Antibody design against a tRNA splicing ligase

A surface that mixes aromatic and aliphatic side chains with charged ones poses a chemical problem: a binder must cover the greasy groups while leaving the polar ones either wet or paired. The site considered here, on the tRNA splicing ligase of Methanococcus maripaludis, is such a surface, and the binder is an antibody Fv. All structures and outcomes below are computed predictions, untested by experiment.

Target sequence: MKVKIGDFISKNGYVIYIIKIHQNGLIRGFSNYSGFPELIYESNLDGYEQVLREDLSRIDISEINRAITNYNNLKTTVNEVPLVV

Starting design: VH: EVQLLESGGGLVQPGGSLRLSCAASGFTFEVYLMSWVRQAPGKGLEWVSSIFWDPDETYYADSVKGRFTISRDNSKNTLYLQMNSLRAEDTAVYYCARLLVFTAESLTEDDVWGQGTTVTVSS VL: QAVLTQPASLSASPGASASLTCTLRSGFNVGYYIIYWYQQKPGSPPQYLLRYKSDSFKQQGSGVPSRFSGSKDASANAGILLISGLQSEDEADYYCMIFHSYRVVFGGGTKLTVL

In silico complex, binder last:
């Protein structure tokens, strides 16, 4: 499964919004599950499926945006992560 | 099997220093958030510090900020806690813990605690 | 103002059920948090029991009996650990925990006595 920045992936109702992919295959993102940044290696994507933004619930987007807001509030850099619209 | 083993505790006078170590095995140490949690005699659990996969991303309880430094050596699968300017209220059992917060790593895995190492700060 | 509040003690009879609460402070919404639960017996480190965000987002620790379960009471703003079919070995201290703002927060713990 190939993924790119801006993709949404899902497994068993867990949704991850991908914001960065490192050269070593480490993926960073935000989820509808925790209030923290998510980490997963590309090699560990078994059972994940790509999902479209328009297929996500309002609750899923709200949870992801809450995680992004918490991250941006803790970081004082110019590299703020934009909210999902 | 996942194992965490703390060491470096002991008796120290107020104002002294200690360095705790936690040897990790049975998992890919470098991709997990690692934490220190302490427990004073007869008291509850108190979070001390956490460190992310990026060794520069660290977080501390207010009670230890500026005195304690968490670090990790991913090549040795080892977590550290440097404790300076120790006070009597730092007396506790110190636990190394893998507390799982990430969806991908936490879907089926357990949190893991070490056996603890005792720090006593006394005149 | 503690972020997580647990009753200091709770007693119940063998074979009965115990409902242990973990109440979040005003300004926190329990629906947004994963509630983690740990058991600790005297002289031993804590042991992981389970974590619960919702019925769709939960995980039971390896070897933890199914009589331990997590839930939430939204009206009380609380996480719940239910222990059914109480056994004498369930006598222990129980802690709840959340991650908030990249910090780990523990409750004060509940001492469960099985009479």
């Amino acid at each position: 499964m190939k993924v790119k920045i801006g993709d949404f992936i899902s497994k068993n109702g867990y949704v991850i919004y991908i914001i960065k992919i490192h050269q070593n295959g480490l993926i960073r993102g935000f989820s509808n599950y925790s209030g923290f940044p998510e980490l997963i290696y590309e090699s560990n994507l078994d059972g994940y499926e790509q999902v479209l933004r328009e297929d996500l619930s309002r609750i899923d987007i709200s949870e992801i945006n809450r995680a992004i807001t918490n991250y941006n509030n803790l970081k004082t850099t110019v590299n703020e992560v934009p909210l999902v619209v | 099997e996942v194992q965490l083993l703390e060491s470096g505790g002991g008796l120290v006078q107020p104002g002294g220093s200690l360095r705790l170590s936690c040897a990790a095995s049975g998992f890919t140490f470098e991709v997990y958030l690692m934490s220190w949690v302490r427990q004073a005699p007869g008291k509850g659990l108190e979070w001390v510090s956490s460190i992310f996969w990026d060794p520069d991303e660290t977080y501390y309880a207010d009670s230890v900020k500026g005195r304690f430094t968490i670090s990790r050596d991913n090549s040795k699968n080892t977590l550290y806690l440097q404790m300076n300017s120790l006070r009597a209220e730092d007396t506790a059992v110190y636990y190394c813990a893998r507390l799982l917060v990430f969806t991908a790593e936490s879907l089926t895995e357990d949190d893991v605690w070490g056996q603890g190492t005792t720090v006593t700060v006394s005149s | 103002q503690a972020v997580l509040t647990q009753p200091a003690s709770l007693s119940a009879s063998p074979g009965a059920s115990a409902s242990l609460t973990c109440t979040l402070r005003s300004g926190f919404n329990v629906g947004y948090y994963i509630i983690y639960w740990y058991q600790q017996k005297p002289g031993s480190p804590p042991q992981y029991l389970l974590r619960y965000k919702s019925d769709s987002f939960k995980q039971q620790g390896s070897g933890v009996p199914s009589r331990f379960s997590g839930s939430k009471d939204a009206s009380a703003n609380a996480g719940i650990l239910l222990i059914s079919g109480l056994q004498s070995e369930d006598e222990a201290d129980y802690y709840c925990m959340i991650f908030h703002s990249y910090r780990v927060v523990f409750g004060g713990g509940t001492k469960l006595t099985v009479l």

Binder residues are marked VH or VL and numbered sequentially along each chain, not by an antibody scheme. Each trial modifies the incumbent, the best design so far, and is compared with it. The first incumbent is the starting design, which has no reliably predicted position on the target.

1. What does VL Tyr102Ile do in CDR-L3, where the tyrosine's contacts are unknown? Predicted binding is reduced, and the starting design stays. The variant cannot be placed reliably either, so no contact explains the cost of trading a phenol ring for a branched aliphatic group.

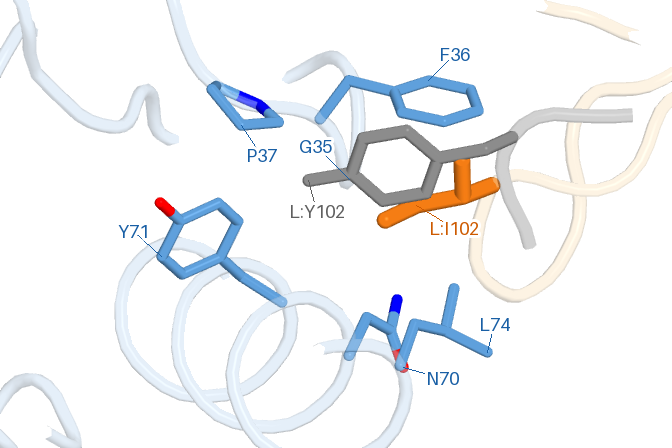
VL Tyr102Ile is shown with the old side chain in gray, the new in orange, and target residues, including Phe36, Pro37 and Leu74, in blue. Throughout, dashed lines are the polar contacts of just the one model drawn; the description keeps to bonds found in a majority of the models.

2. How do VL Tyr32Phe in CDR-L1 and VL Lys53Phe in CDR-L2 fare, with neither old residue's partners known? The pair is expected to reduce affinity and is dropped. One replacement removes a hydroxyl and the other a positive charge, but without a dependable structure neither can be blamed.

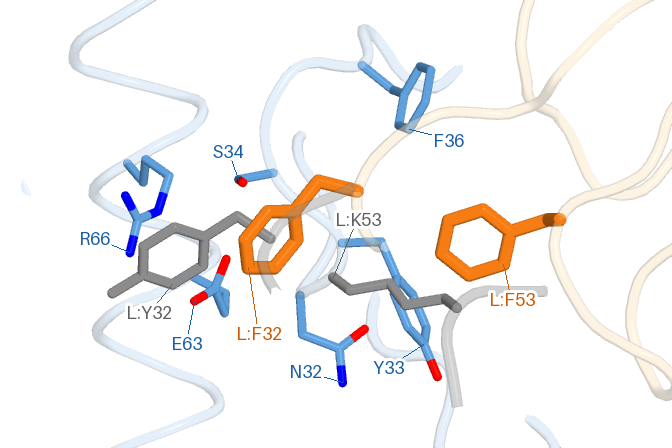
VL Tyr32Phe and Lys53Phe appear with target residues including Tyr33, Glu63 and Arg66.

3. What follows from VH Ser106Tyr in CDR-H3 with VL Lys53Trp, again at positions without assigned contacts? Predicted binding is reduced, so neither is kept. Both add aromatic bulk, which may be hard to accommodate, although the modelled complex is too uncertain to show this.

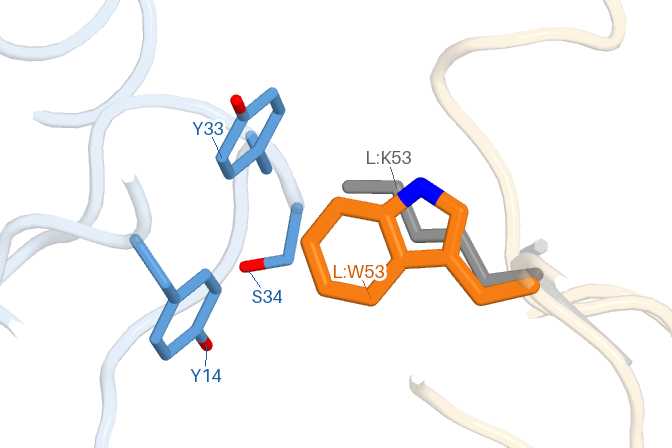
VL Lys53Trp is shown near target Tyr14, Tyr33 and Ser34, with the old binder laid onto the new pose.

4. What if two aromatic residues with unknown partners become cations, through VH Trp53Arg in CDR-H2 and VH Phe102Lys in CDR-H3? This is expected to reduce affinity, and the incumbent stands. No trustworthy pose emerges. Losing nonpolar surface while adding charges that are costly to bury is one possible cause.

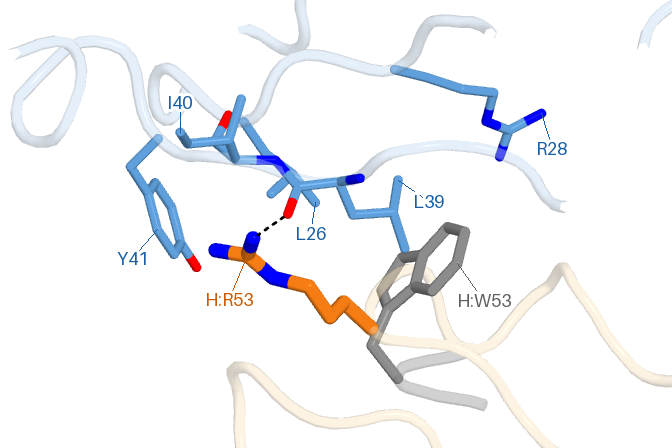
VH Trp53Arg is drawn with target residues including Leu26, Arg28, Leu39 and Tyr41.

5. How does CDR-L2, its contacts still undefined, respond to VL Lys53Gln and VL Phe57Ser? Predicted binding is reduced, and both are discarded. The loop gives up a charge and a ring for neutral polar groups, but the placement remains too doubtful to say which loss matters.

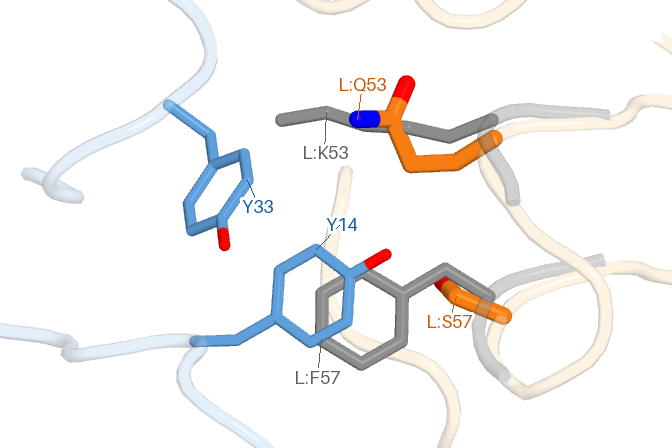
VL Lys53Gln and Phe57Ser appear beside target Tyr14 and Tyr33, with the old binder overlaid on the new pose.

6. What does VL Lys53His do alone, with the lysine's partners undetermined? It is expected to reduce affinity, so lysine stays. There are still no reliable contacts. Every replacement tried here removes a long, positively charged side chain, which suggests that its reach or charge is useful, though only this trial isolates the position.

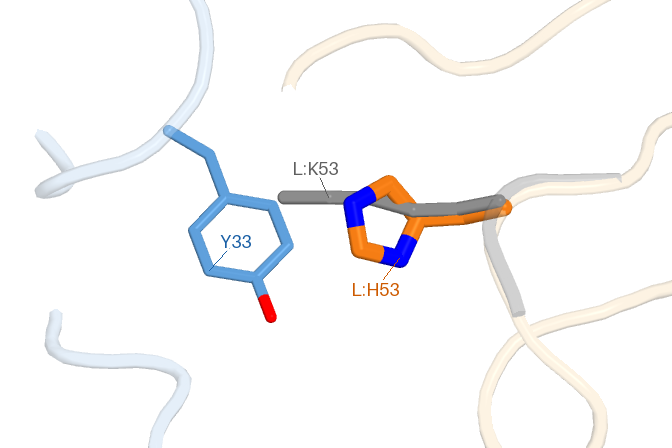
VL Lys53His is shown beside target Tyr33, with the old binder superposed on the new pose.

7. What comes of VH Thr103Asn in CDR-H3, where the threonine has no established contacts? Predicted binding is improved, and this variant becomes the incumbent. The Fv now takes a well-defined position, with the backbone of VH Asn103 hydrogen bonded to target Glu38. Threonine has the same backbone groups, so the benefit may be indirect: removing its beta branch could help the loop fit against the target strand.

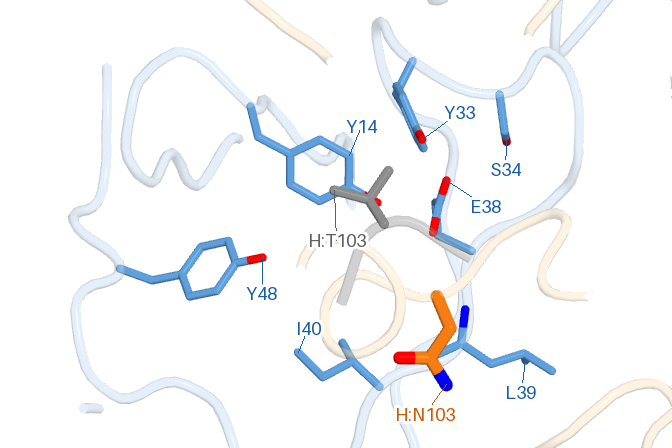
VH Thr103Asn appears among target residues including Tyr14, Glu38, Ile40 and Tyr48.

8. What happens with VH Glu105Tyr in CDR-H3 and VL His100Trp in CDR-L3? The glutamate lies against target Ile40 and Asn44 and hydrogen bonds to the latter, while the histidine grazes target Phe36. Predicted binding is sharply reduced, and the incumbent holds. The defined pose is lost, perhaps because a polar contact disappears or because the larger rings do not fit.

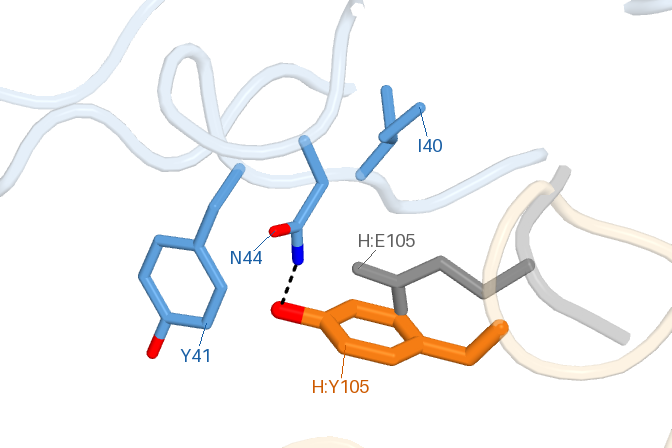
VH Glu105Tyr is drawn with target Ile40, Tyr41 and Asn44.

9. How does the design take VH Trp53Tyr with VL Tyr102Asn? The tryptophan rests on target Leu26 and Leu39, and the VL tyrosine on target Phe36, Pro37 and Leu74. The pair is expected to reduce affinity greatly and is set aside. The variant has no dependable placement. Both replacements shrink side chains that cover nonpolar patches, so lost packing at either is plausible.

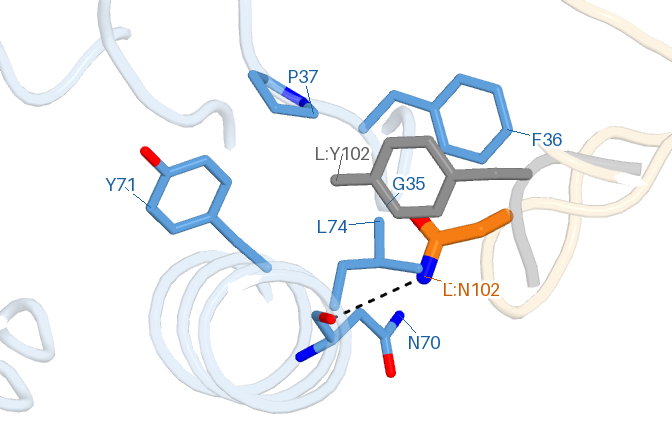
VL Tyr102Asn is shown with target residues including Phe36, Pro37 and Leu74.

10. What is the effect of VL Tyr102Phe, which removes only the hydroxyl from the ring contacting target Phe36, Pro37 and Leu74? Predicted binding is greatly reduced, and tyrosine is retained. The pose becomes uncertain, which these packing contacts alone do not explain. Since designs with isoleucine or asparagine here also fall behind, the position seems to need the whole phenol group.

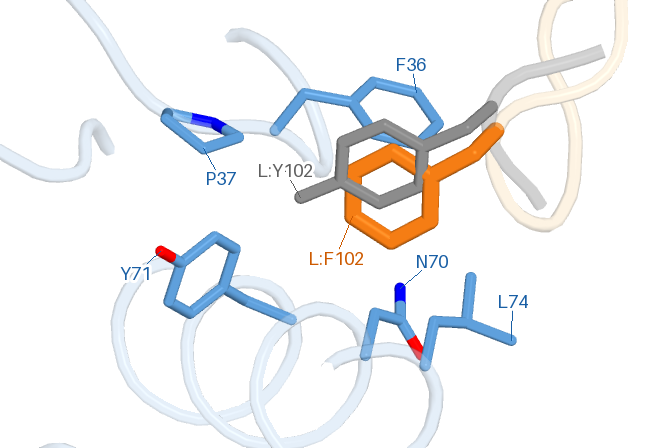
VL Tyr102Phe appears with target Phe36, Pro37, Asn70, Tyr71 and Leu74.

11. What do VH Trp53Gln and VH Glu57Tyr do in CDR-H2? The tryptophan covers target Leu26 and Leu39, and the glutamate forms a salt bridge with target Lys75. Together the replacements are expected to enhance affinity greatly, and both pass into the new incumbent. The Fv shifts: VH Gln53 hydrogen bonds to the backbone of target Leu39 and lies against target Tyr41, while VH Tyr57 just brushes target Arg28. VH Phe52 gains contact with target Leu39, VH Val31 moves from target Tyr41 to Asn44, and the backbone of VH Asn103 gains a hydrogen bond to target Tyr14. Backbone hydrogen bonds from VH Val101 to target Ser34 and from VH Ala104 to target Glu38 are lost. A slim amide may suit the strand's exposed backbone better than a bulky indole, but neither replacement is tested alone.

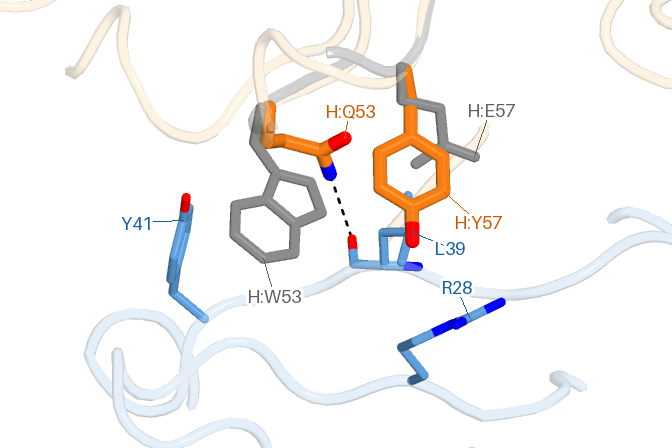
VH Trp53Gln and Glu57Tyr are shown with target Arg28, Leu39 and Tyr41, the old binder laid onto the new pose.

12. Where do VL Tyr32Trp and VL Phe57Gln lead? The tyrosine leans on target Arg66, and the phenylalanine on target Asn32 and Tyr33. Predicted binding is much reduced, leaving the incumbent in place. New contacts cannot be assigned. The indole may crowd the helix carrying that arginine, or glutamine may cover the target loop less well than a ring.

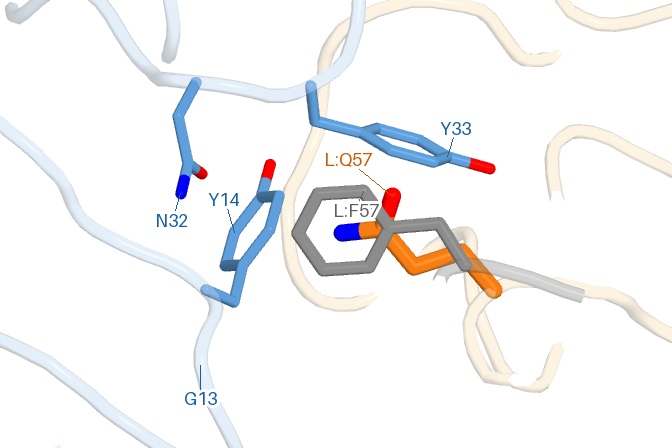
VL Phe57Gln is drawn beside target Gly13, Tyr14, Asn32 and Tyr33.

13. How does CDR-H3 respond to VH Asn103Tyr and VH Ser106Leu? The asparagine hydrogen bonds to target Tyr14 and Glu38 through its backbone and to target Tyr48 through its side chain, and touches target Ile40; the serine meets target Tyr33. The pair is expected to reduce affinity severely and is not kept. No reliable pose remains. Both new side chains are larger and greasier, and either could disturb a closely fitted polar network.

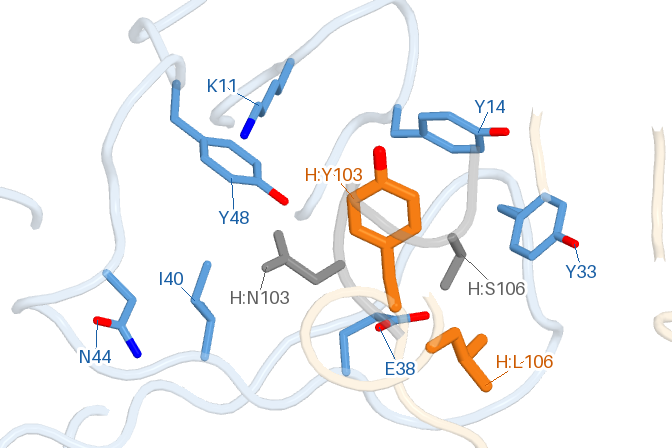
VH Asn103Tyr and Ser106Leu appear with target residues including Tyr14, Tyr33, Glu38 and Tyr48.

14. What about VH Val101Ala with VH Asn103Leu in the same loop? The valine sits against target Phe36, and the asparagine bonds to target Tyr14, Glu38 and Tyr48. Predicted binding is greatly reduced, so both old residues stay. The complex becomes ill-defined. Leucine is close to asparagine in size but lacks its amide, and alanine offers less packing surface than valine; either loss could be responsible.

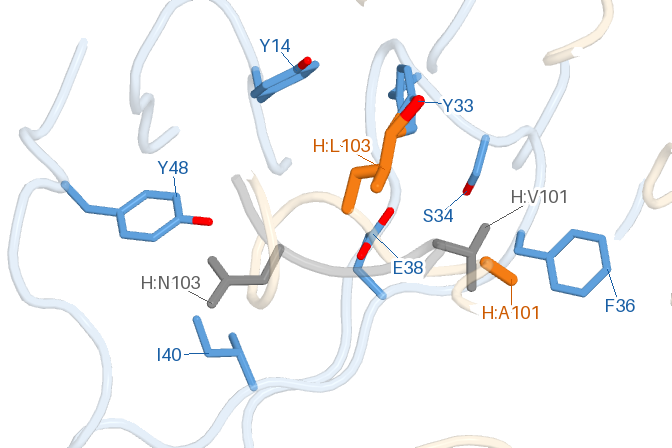
VH Val101Ala and Asn103Leu are shown with target residues including Tyr14, Phe36, Glu38 and Tyr48.

15. What results from VL Ile34Val, which shortens a CDR-L1 side chain touching target Tyr33? This is expected to reduce affinity greatly, and isoleucine remains. Valine still reaches that tyrosine, but packing is lost between VH Gln53 and target Tyr41, VH Val101 and target Phe36, and VH Asn103 and target Ile40. Isoleucine's extra carbon may therefore help set the angle of the whole Fv.

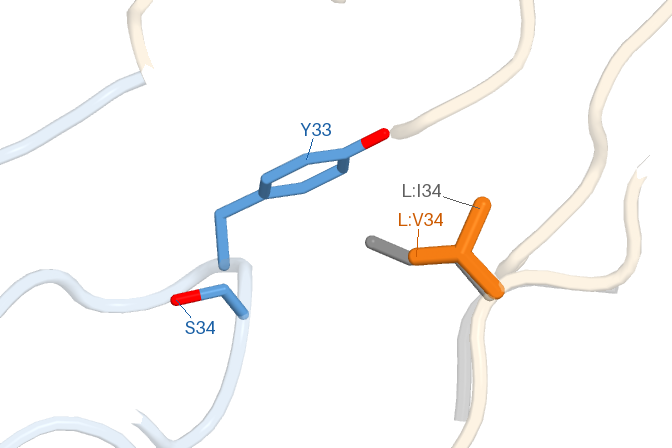
VL Ile34Val is drawn beside target Tyr33 and Ser34.

16. How do VL Arg51Tyr and VL Tyr102Ile fare together? The framework arginine makes only glancing contact with target Tyr33, while the tyrosine lies on target Phe36. Predicted binding is sharply reduced, and the pair is dropped. The variant cannot be positioned with confidence. Trial 1 makes the loss of the tyrosine a likely contributor, but the arginine's share is unknown.

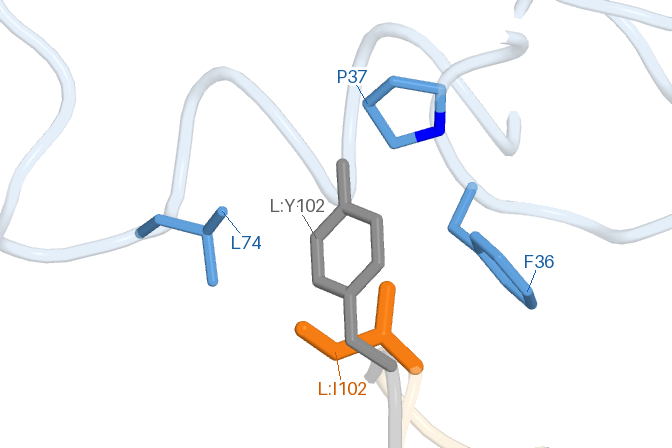
VL Tyr102Ile appears with target Phe36, Pro37 and Leu74, the variant overlaid on the earlier design's pose.

17. What follows from VH Phe52Tyr in CDR-H2 and VL Ser101Asn in CDR-L3? The phenylalanine rests on target Leu39, and the serine has no consistent target partner. Predicted binding is greatly improved, making this the incumbent. VH Tyr52 keeps the leucine contact, and VL Asn101 lightly touches target Phe36 and Leu74. Elsewhere, VH Tyr57 gains a hydrogen bond to target Arg28, and VH Phe102 gains packing against target Ser34 and Pro37. The benefit may come from better seating of neighbouring residues, and it cannot be assigned to either replacement alone.

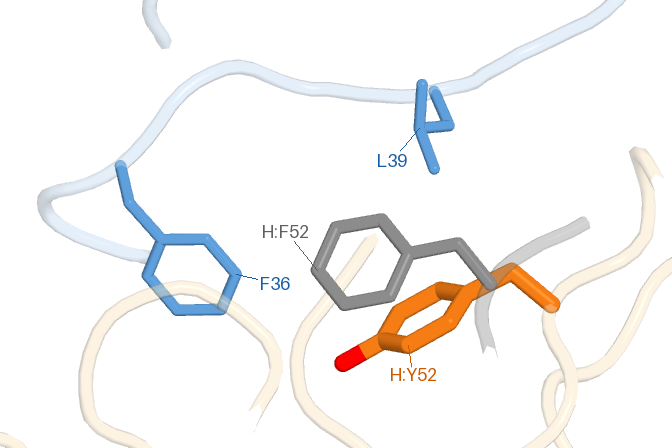
VH Phe52Tyr is shown with target Phe36 and Leu39.

18. What happens with VH Tyr52Thr and VL Ile34Val, where the old residues contact target Leu39 and Tyr33 respectively? The combination is expected to reduce affinity greatly, and the incumbent stands. No dependable pose survives. Threonine probably covers the leucine less well than a ring, but the valine is already very costly alone in trial 15, so threonine's effect remains unresolved.

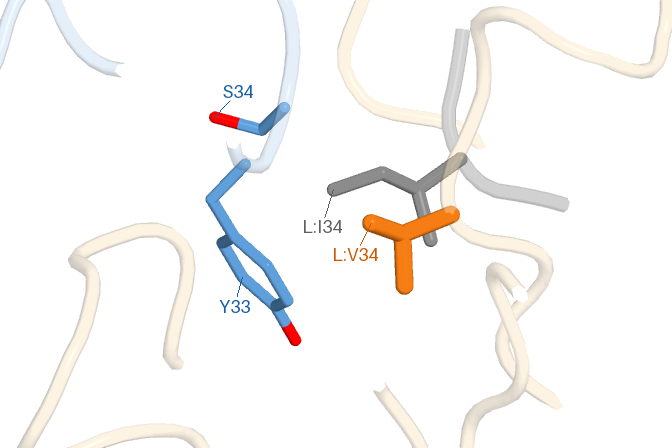
VL Ile34Val appears next to target Tyr33 and Ser34.

The best design overall comes from trial 17. It carries VH Phe52Tyr, Trp53Gln, Glu57Tyr and Thr103Asn, together with VL Ser101Asn. Its interface is modelled with confidence, and predicted binding is greatly improved over the start.

Final design: VH: EVQLLESGGGLVQPGGSLRLSCAASGFTFEVYLMSWVRQAPGKGLEWVSSIYQDPDYTYYADSVKGRFTISRDNSKNTLYLQMNSLRAEDTAVYYCARLLVFNAESLTEDDVWGQGTTVTVSS VL: QAVLTQPASLSASPGASASLTCTLRSGFNVGYYIIYWYQQKPGSPPQYLLRYKSDSFKQQGSGVPSRFSGSKDASANAGILLISGLQSEDEADYYCMIFHNYRVVFGGGTKLTVL

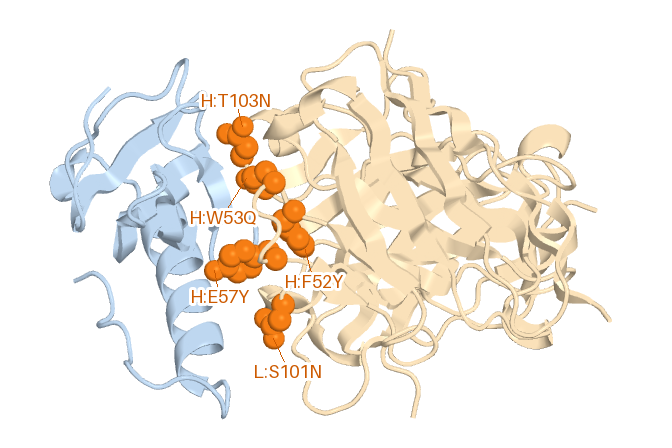
The whole final complex is shown with the target in pale blue, the binder in pale orange, and side chains that differ from the start as orange spheres.

Against this target, the predictions favor hydrogen bonds along the strand from target Glu38 to Tyr41, flanked by aromatic packing. In CDR-H3 they favor a small amide at VH 103, where asparagine bonds to target Tyr14, Glu38 and Tyr48. Beside it, VH Val101 and Phe102 supply nonpolar cover around target Phe36, and VH Glu105 pairs with target Lys11. In CDR-H2 the favored combination is a phenol at VH 52 on target Leu39, a flexible amide at VH 53 reaching that leucine's backbone, and another phenol at VH 57 bonding to target Arg28.

In VL, the predictions favor tyrosine at 102, which in the final model covers target Phe36, Pro37 and Leu39 and hydrogen bonds to target Arg28 and the Pro37 backbone. They also favor the full length of VL Ile34 against target Tyr33, and a long cation at VL 53, where lysine bonds to that tyrosine's backbone and forms a salt bridge with target Glu63. The rings of VL Tyr32 and Phe57 add packing on target Arg66 and Tyr33 respectively.

The clearest things to avoid, each tested alone, are removing the hydroxyl or ring of VL Tyr102, shortening VL Ile34 and replacing VL Lys53. Paired replacements also argue, less directly, against bulky hydrophobic residues at VH 103, 105 and 106. Even a conservative replacement can carry a large predicted cost on this surface.